Client: A glutamine at the end of a target helix, hydrogen-bonded to my nanobody's backbone, marks the site I am asking about. The target is an HTH arsR-type domain-containing protein.

Target sequence: MQRLAETFKVLGDSMRTKIIFALSQEELCICDIANLLGATKSAVSHQLRILRNMRLVKNRKEGKMVFYPLDDEHITNLFSECLRHVEEYD

Starting nanobody: EVQLVESGGGLVQPGGSLRLSCAASGFEFLFYAMSWVRQAPGKGLEWIGRIGIAGSTDYNPSLQSLVTISRDNSKNTLYLQMNSLRAEDTATYYCARILNRTGRMDYWGQGTTVTVSS

In silico complex, binder last:
């Protein structure tokens, strides 16, 4: 129960939610995420570290760019269900 | 509710150009990859291409010289620019929202019809 609550606490942040959702669409480097969110690279890097430690994203190197794909299919499915619920209300 | 409304279709002469628009509402447009698909009369669906949330594009190789997909996140609008149109480009053109990296399209517009005829 404690670990579940901690996971929801991490997911309950607006910026982390936006990052997870963006990565469910495509692999992005820090620069792309920063530009998408209107945030600094430093702020995005910090959030990605939190998400990686919680096993919500992962990284790999592909040439010159760093990509941050979503690591856990279960989290993606949870996110999709929550979005479906929210979109039902408008 | 999620809505996608295509516009800009009509009659155009062979060799002409046309830009289609897709107005999105009811969701955070900037966080979704988007796609264009067309259906010629009596034919199946033909994928045209997609544009990612970072602006990268991927096209059907048979159409890539003909089309350009772009997006304006400030207007929640997806665009399809078509050039050098031919009679075989006559079709209903749909925009669709891509759910995630699987490429699954979960919401579609009702379409806009393009007719290429002299």
């Amino acid at each position: 129960m404690q670990r579940l609550a901690e996971t929801f606490k991490v997911l309950g942040d607006s910026m982390r939610t936006k990052i997870i959702f963006a990565l469910s669409q495509e692999e992005l480097c820090i620069c792309d995420i920063a530009n998408l969110l209107g945030a600094t690279k430093s702020a995005v890097s910090h959030q990605l570290r939190i998400l990686r430690n919680m096993r919500l994203v992962k990284n790999r190197k592909e040439g010159k760019m760093v990509f941050y794909p979503l690591d856990d299919e279960h989290i993606t499915n949870l996110f999709s269900e929550c979005l479906r619920h929210v979109e039902e209300y408008d | 509710e999620v809505q996608l409304v295509e516009s800009g279709g009509g009659l155009v002469q062979p060799g002409g150009s046309l830009r289609l628009s897709c107005a999105a509402s009811g969701f955070e447009f900037l966080f979704y990859a988007m796609s264009w698909v067309r259906q010629a009369p009596g034919k199946g669906l033909e994928w045209i291409g997609r544009i990612g949330i970072a602006g990268s594009t991927d096209y059907n190789p048979s159409l890539q010289s003909l089309v350009t997909i772009s997006r304006d996140n400030s207007k929640n609008t997806l665009y399809l620019q078509m050039n050098s149109l031919r009679a075989e480009d006559t079709a209903t053109y749909y925009c669709a929202r891509i759910l995630n990296r699987t490429g699954r399209m979960d919401y579609w517009g009702q379409g806009t019809t393009v007719t290429v005829s002299s």

Consultant: That is the target's Q25, numbering sequentially along each chain rather than by an antibody scheme. The site also offers a hydrophobic patch at F21, L36 and L37, and charges at E26, E27, R84 and E87. Every structure and outcome here is computed, with nothing measured in a lab.

Client: Does I53V/N100E in the nanobody reduce its affinity for the target?

Consultant: Yes, it sharply reduces predicted affinity. In CDR2, I53 rests against the target's A22, Q25, E26, L28 and L36, while N100 in CDR3 only grazes S24 and Q25. Valine may underfill that surface, and glutamate adds negative charge near an acidic loop. The variant has no reliable pose, however, and neither substitution can be singled out.

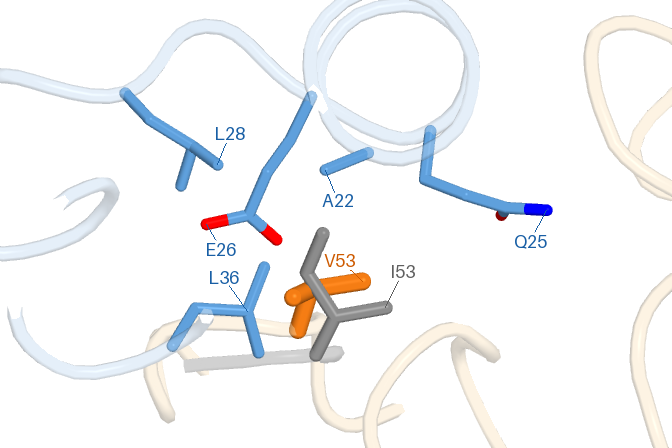
I53V is shown with target A22, Q25, E26, L28 and L36, the old side chain in gray, the new in orange and the target's residues in blue. Throughout, dashed lines are the polar contacts of just the one model drawn; some don't hold up in repeat predictions, and the text doesn't count them.

Client: Is the nanobody a worse binder after L30F/N100T?

Consultant: Yes, it is predicted to bind worse, so the starting design remains the current lead. L30 in CDR1 leans on the target's L36, where a rigid ring may fit less well. Threonine at 100 adds branching next to the CDR3 backbone. With the variant's placement uncertain, either explanation is conjecture.

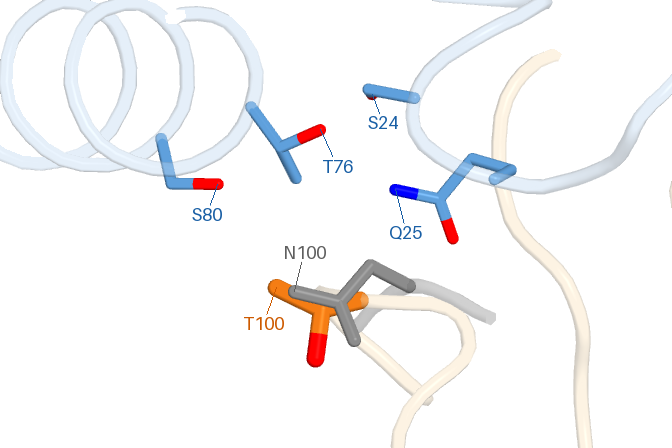
N100T is shown with target S24, Q25, T76 and S80.

Client: Suppose someone swaps in Y32L. Would that be an upgrade for binding?

Consultant: Yes, a predicted upgrade, and it becomes the current lead. Y32 in CDR1 lies against the target's F21 and hydrogen-bonds to E87. Leucine gives up that bond but keeps the F21 contact. Meanwhile, the binder's L99 now meets target S80, and its N100 touches T76 and hydrogen-bonds to S80. The smaller side chain may let CDR3 settle against that helix.

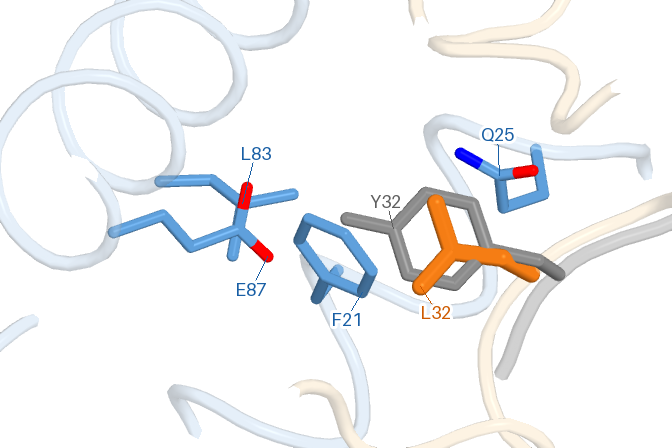
Y32L is shown with target F21, Q25, L83 and E87.

Client: Could you check whether R97G gives the target a stronger partner than the current lead?

Consultant: It gives a far weaker one in the prediction. R97, at the base of CDR3, forms a salt bridge with the target's E87. Glycine removes the charge and may also loosen the loop, though there is no trustworthy pose to confirm either cause.

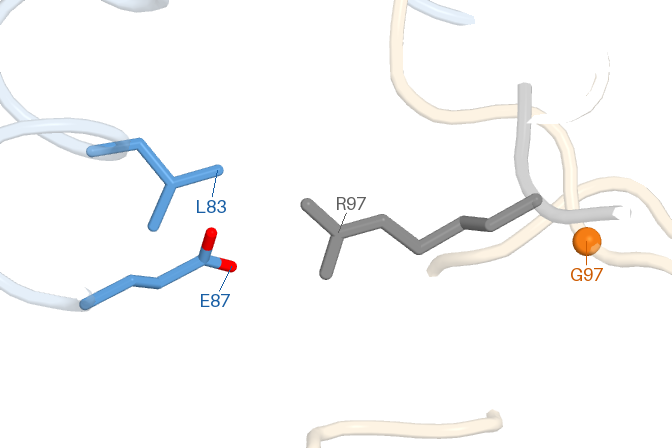
R97G is shown with target L83 and E87.

Client: Should I expect I53P to boost binding?

Consultant: No, expect a steep decline. Proline still touches the target's Q25, E26 and L36, but loses A22, L28 and the backbone hydrogen bond to E26. New contacts appear nearby, including a bond from the binder's R50 to the Q25 backbone, while its N100 lets go of target S80. Proline is shorter than isoleucine and constrains the backbone, so this position probably needs both reach and a suitable loop shape.

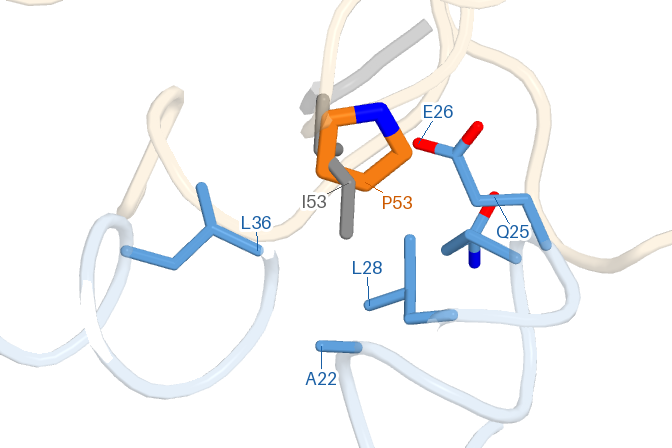
I53P is shown with target A22, Q25, E26, L28 and L36.

Client: I only have budget for variants that improve binding. Does F27L/Y107Q qualify?

Consultant: It doesn't; predicted binding goes far down. The binder's F27 in CDR1 and Y107 in CDR3 only brush the target's E87, and the variant cannot be placed reliably, so contacts don't explain the drop. One or both rings may support the nanobody's own loops.

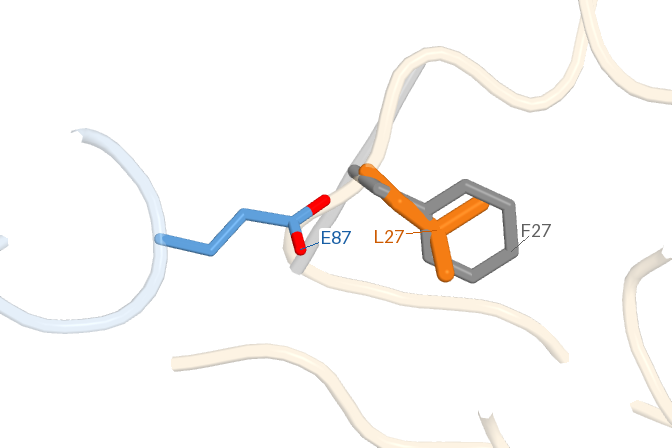
F27L is shown with target E87.

Client: Does A33G reduce affinity?

Consultant: No, it raises predicted affinity, and it joins Y32L in the current lead. This CDR1 position hydrogen-bonds to the target's Q25 through its backbone, whether it holds alanine or glycine. The contacts therefore leave the gain unexplained. Removing the methyl group may ease the fit around Q25.

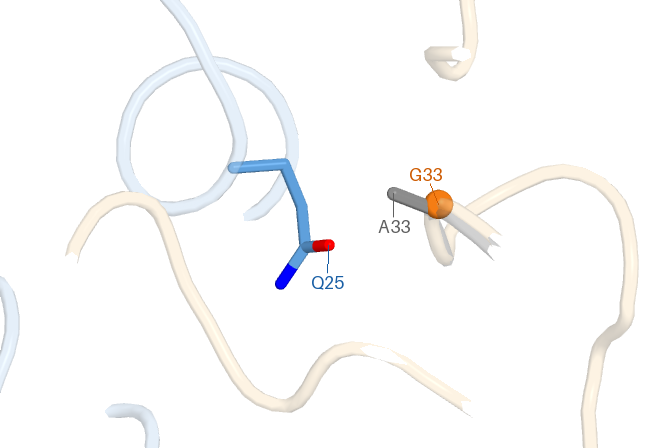
A33G is shown with target Q25.

Client: Is the nanobody a worse binder after R97K/N100F than the current lead is?

Consultant: Yes, it is expected to bind much worse, and no dependable pose emerges. In the current lead, R97 pairs with target E87, and N100 engages target T76 and S80. Lysine keeps the charge but has less reach and a different hydrogen-bonding geometry, while phenylalanine is bulky and has no polar group for S80. Either could be responsible.

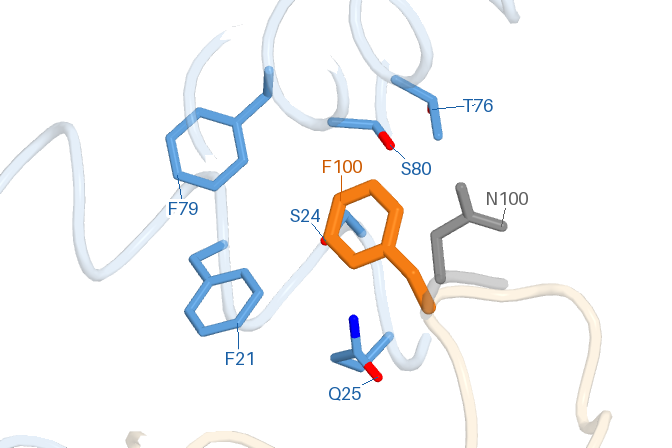
N100F is shown with target F21, S24, Q25, T76, F79 and S80.

Client: Suppose someone restores the tyrosine with L32Y. Would that be an upgrade?

Consultant: No, a large predicted downgrade. Tyrosine still meets the target's F21, but does not recover its bond to E87. The binder's G33 loses its bond to Q25, and L99 and N100 both part from target S80. A new salt bridge from binder R101 to target D72 apparently cannot compensate. This supports the idea that the larger ring keeps CDR3 from settling.

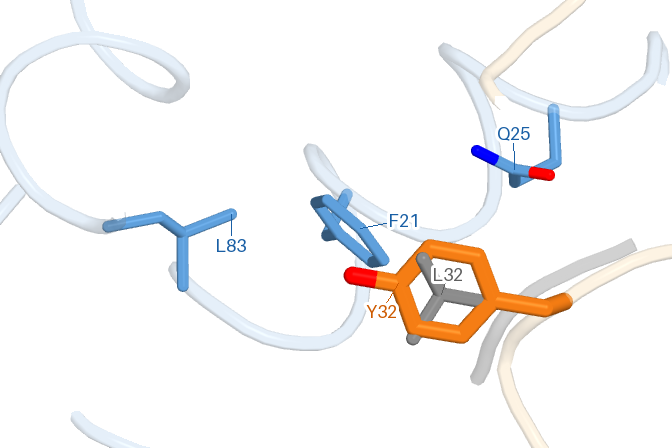
L32Y is shown with target F21, Q25 and L83.

Client: Does F31D give the target a stronger partner?

Consultant: No, a much weaker one, as modelled. F31 in CDR1 spreads across the target's K18, F21, L36 and L37, whereas aspartate reaches only F21. Its binder neighbours suffer too, with L30 leaving L36 and L32 leaving F21, although S56 in CDR2 gains a hydrogen bond to target E26. A short, charged side chain seems poorly suited to covering this greasy patch.

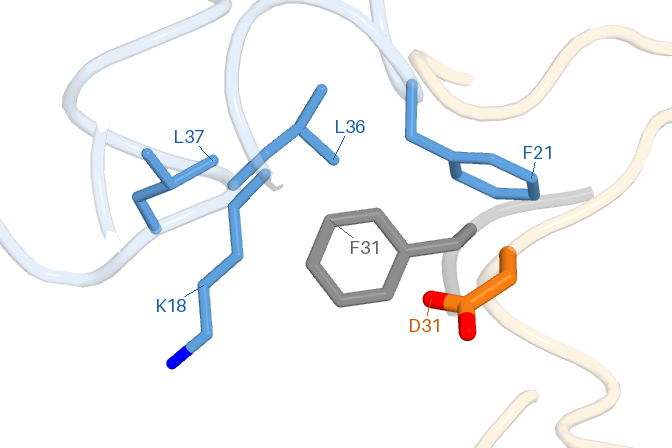
F31D is shown with target K18, F21, L36 and L37.

Client: Should I expect a boost from D58A/N100E?

Consultant: No, expect a large decline. Position 58 in CDR2 has no lasting target contact before or after, and glutamate at 100 keeps asparagine's contacts with target T76 and S80. The binder's R101 stops pressing against S24, but that hardly explains so large a fall. The cost could lie in partly burying the new charge or in disturbing CDR2.

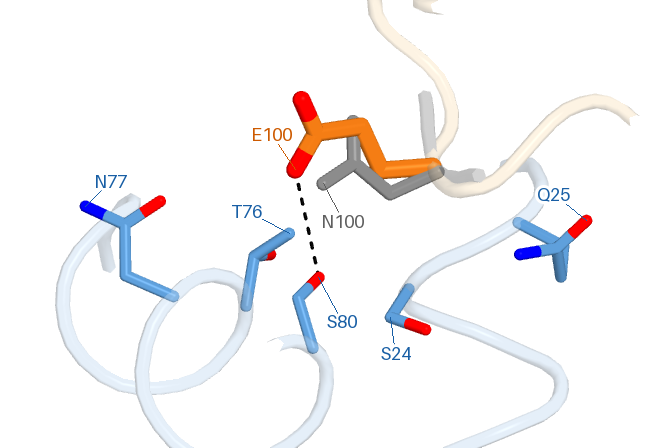
N100E is shown with target S24, Q25, T76, N77 and S80.

Client: Does R101T qualify for my budget?

Consultant: It doesn't; computed binding falls a long way. R101 in CDR3 lies along the target's S24 and Q25 and forms a salt bridge with E27. Threonine keeps the backbone-to-backbone bond with S24 and still touches Q25, but the bridge is gone. The binder's G33 also releases Q25, and its N100 leaves T76 and S80, suggesting that the long arginine steadies the surrounding interface.

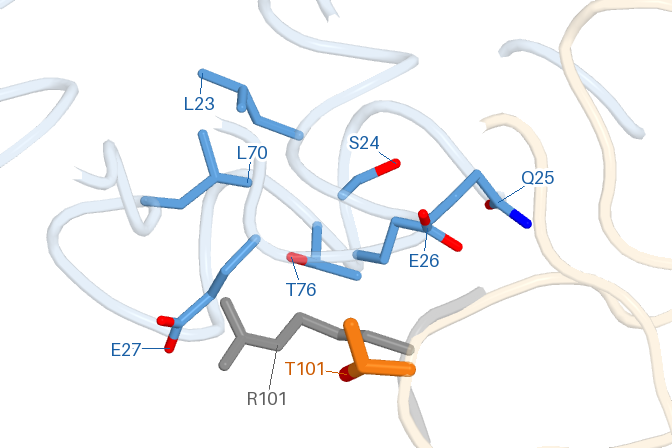
R101T is shown with target L23, S24, Q25, E26, E27, L70 and T76.

Client: Does R104E/Y107K reduce affinity?

Consultant: No, predicted affinity rises, and both substitutions enter the current lead. R104 in CDR3 sits near the target's R84, positive against positive, and glutamate turns that encounter into a salt bridge. Position 107 only skims target E87, as either tyrosine or lysine. The charge reversal is a plausible explanation, but no variant separates it from Y107K, so the credit belongs to the pair.

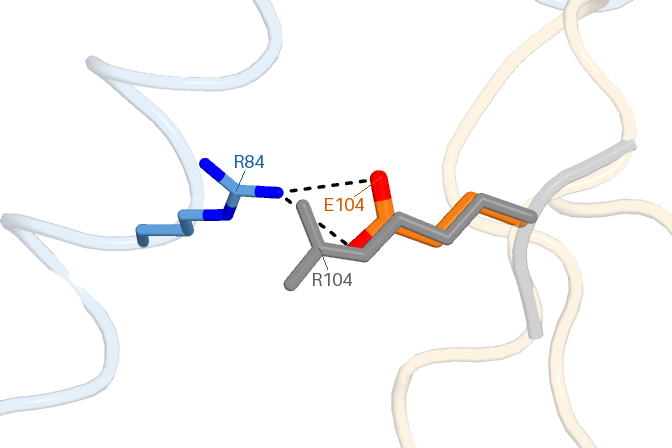
R104E is shown with target R84.

Client: Is the nanobody a worse binder after L99Y/N100E?

Consultant: Yes, far worse in the prediction. Position 99 trades its backbone bond to target Q25 and its contact with S80 for a contact with L83. Position 100 shifts from T76 and S80 to Q25, bringing the new glutamate near the target's negative E26. The binder's G33 and R101 lose their backbone bonds to Q25 and S24. CDR3 appears displaced, perhaps by bulk, charge or both.

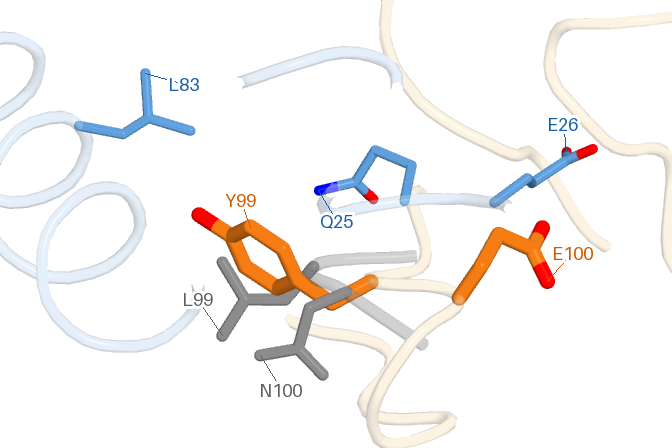
L99Y/N100E is shown with target Q25, E26 and L83, with the old binder laid onto the new pose.

Client: Would swapping in G52L/L99D be an upgrade?

Consultant: No, a severe downgrade is predicted. In CDR2, leucine at 52 rests on the target's E26, which glycine scarcely reaches, but aspartate at 99 loses hold of the target altogether. Despite some new packing, such as binder E28 against target F21, the backbone bonds from G33 and R101 again disappear. Crowding at 52 or charge at 99 could be unseating the loops.

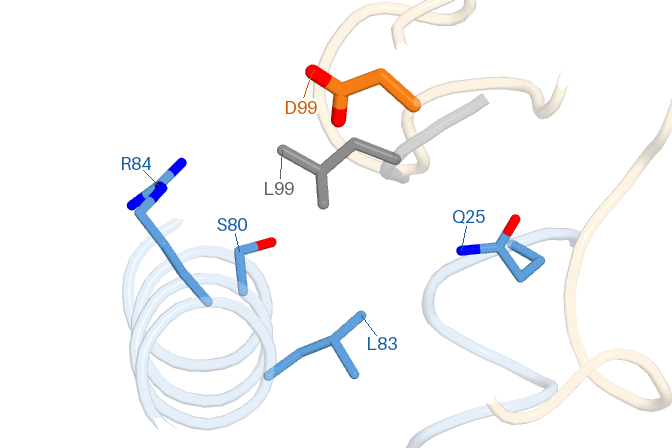
L99D is shown with target Q25, S80, L83 and R84.

Client: Could you check whether F31L gives the target a stronger partner?

Consultant: It gives a weaker one by prediction, so the current lead stands. Leucine keeps the target's K18 and F21 but misses L36 and L37, and the binder's R101 loses its packing against S24. The penalty is milder than with aspartate, suggesting that hydrophobicity helps but spanning the patch takes the ring's breadth.

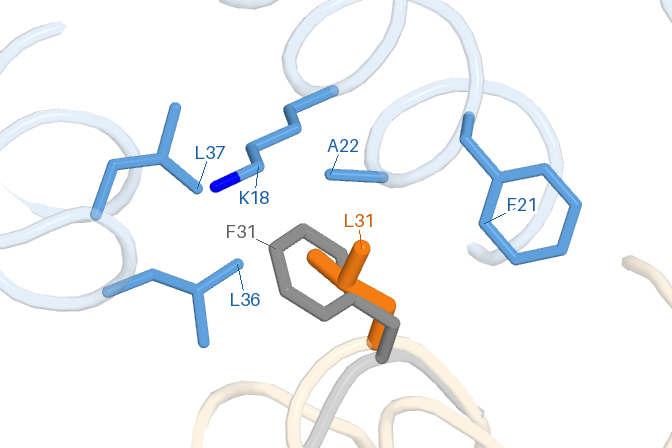
F31L is shown with target K18, F21, A22, L36 and L37.

Client: Which design comes out best overall?

Consultant: The one carrying Y32L/A33G/R104E/Y107K. It is predicted to bind far better than the start, with moderate confidence in the modelled interface.

Final sequence: EVQLVESGGGLVQPGGSLRLSCAASGFEFLFLGMSWVRQAPGKGLEWIGRIGIAGSTDYNPSLQSLVTISRDNSKNTLYLQMNSLRAEDTATYYCARILNRTGEMDKWGQGTTVTVSS

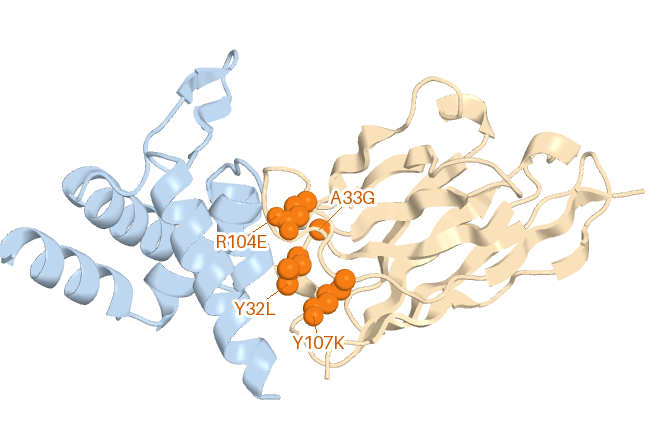
The final complex is shown with the target in pale blue, the binder in pale orange and the side chains that differ from the start as orange spheres.

Client: What does this target want from a binder?

Consultant: The predictions favor hydrophobic cover for the target's F21 and L36 region, supplied by a broad ring at binder position 31, leucine at 32 and isoleucine at 53. Around target S24 and Q25, they favor backbone hydrogen bonds from the binder's G33, L99 and R101, with a small, neutral N100 reaching target T76 and S80. They also favor opposite charges in pairs: binder R97 with target E87, R101 with E27, and E104, introduced alongside K107, with R84.

They argue against shrinking or charging binder position 31, tyrosine at 32, proline at 53, and removing the arginine at 97 or 101. Bulky or acidic replacements at 99 and 100 also look unfavorable, though that evidence comes only from paired substitutions.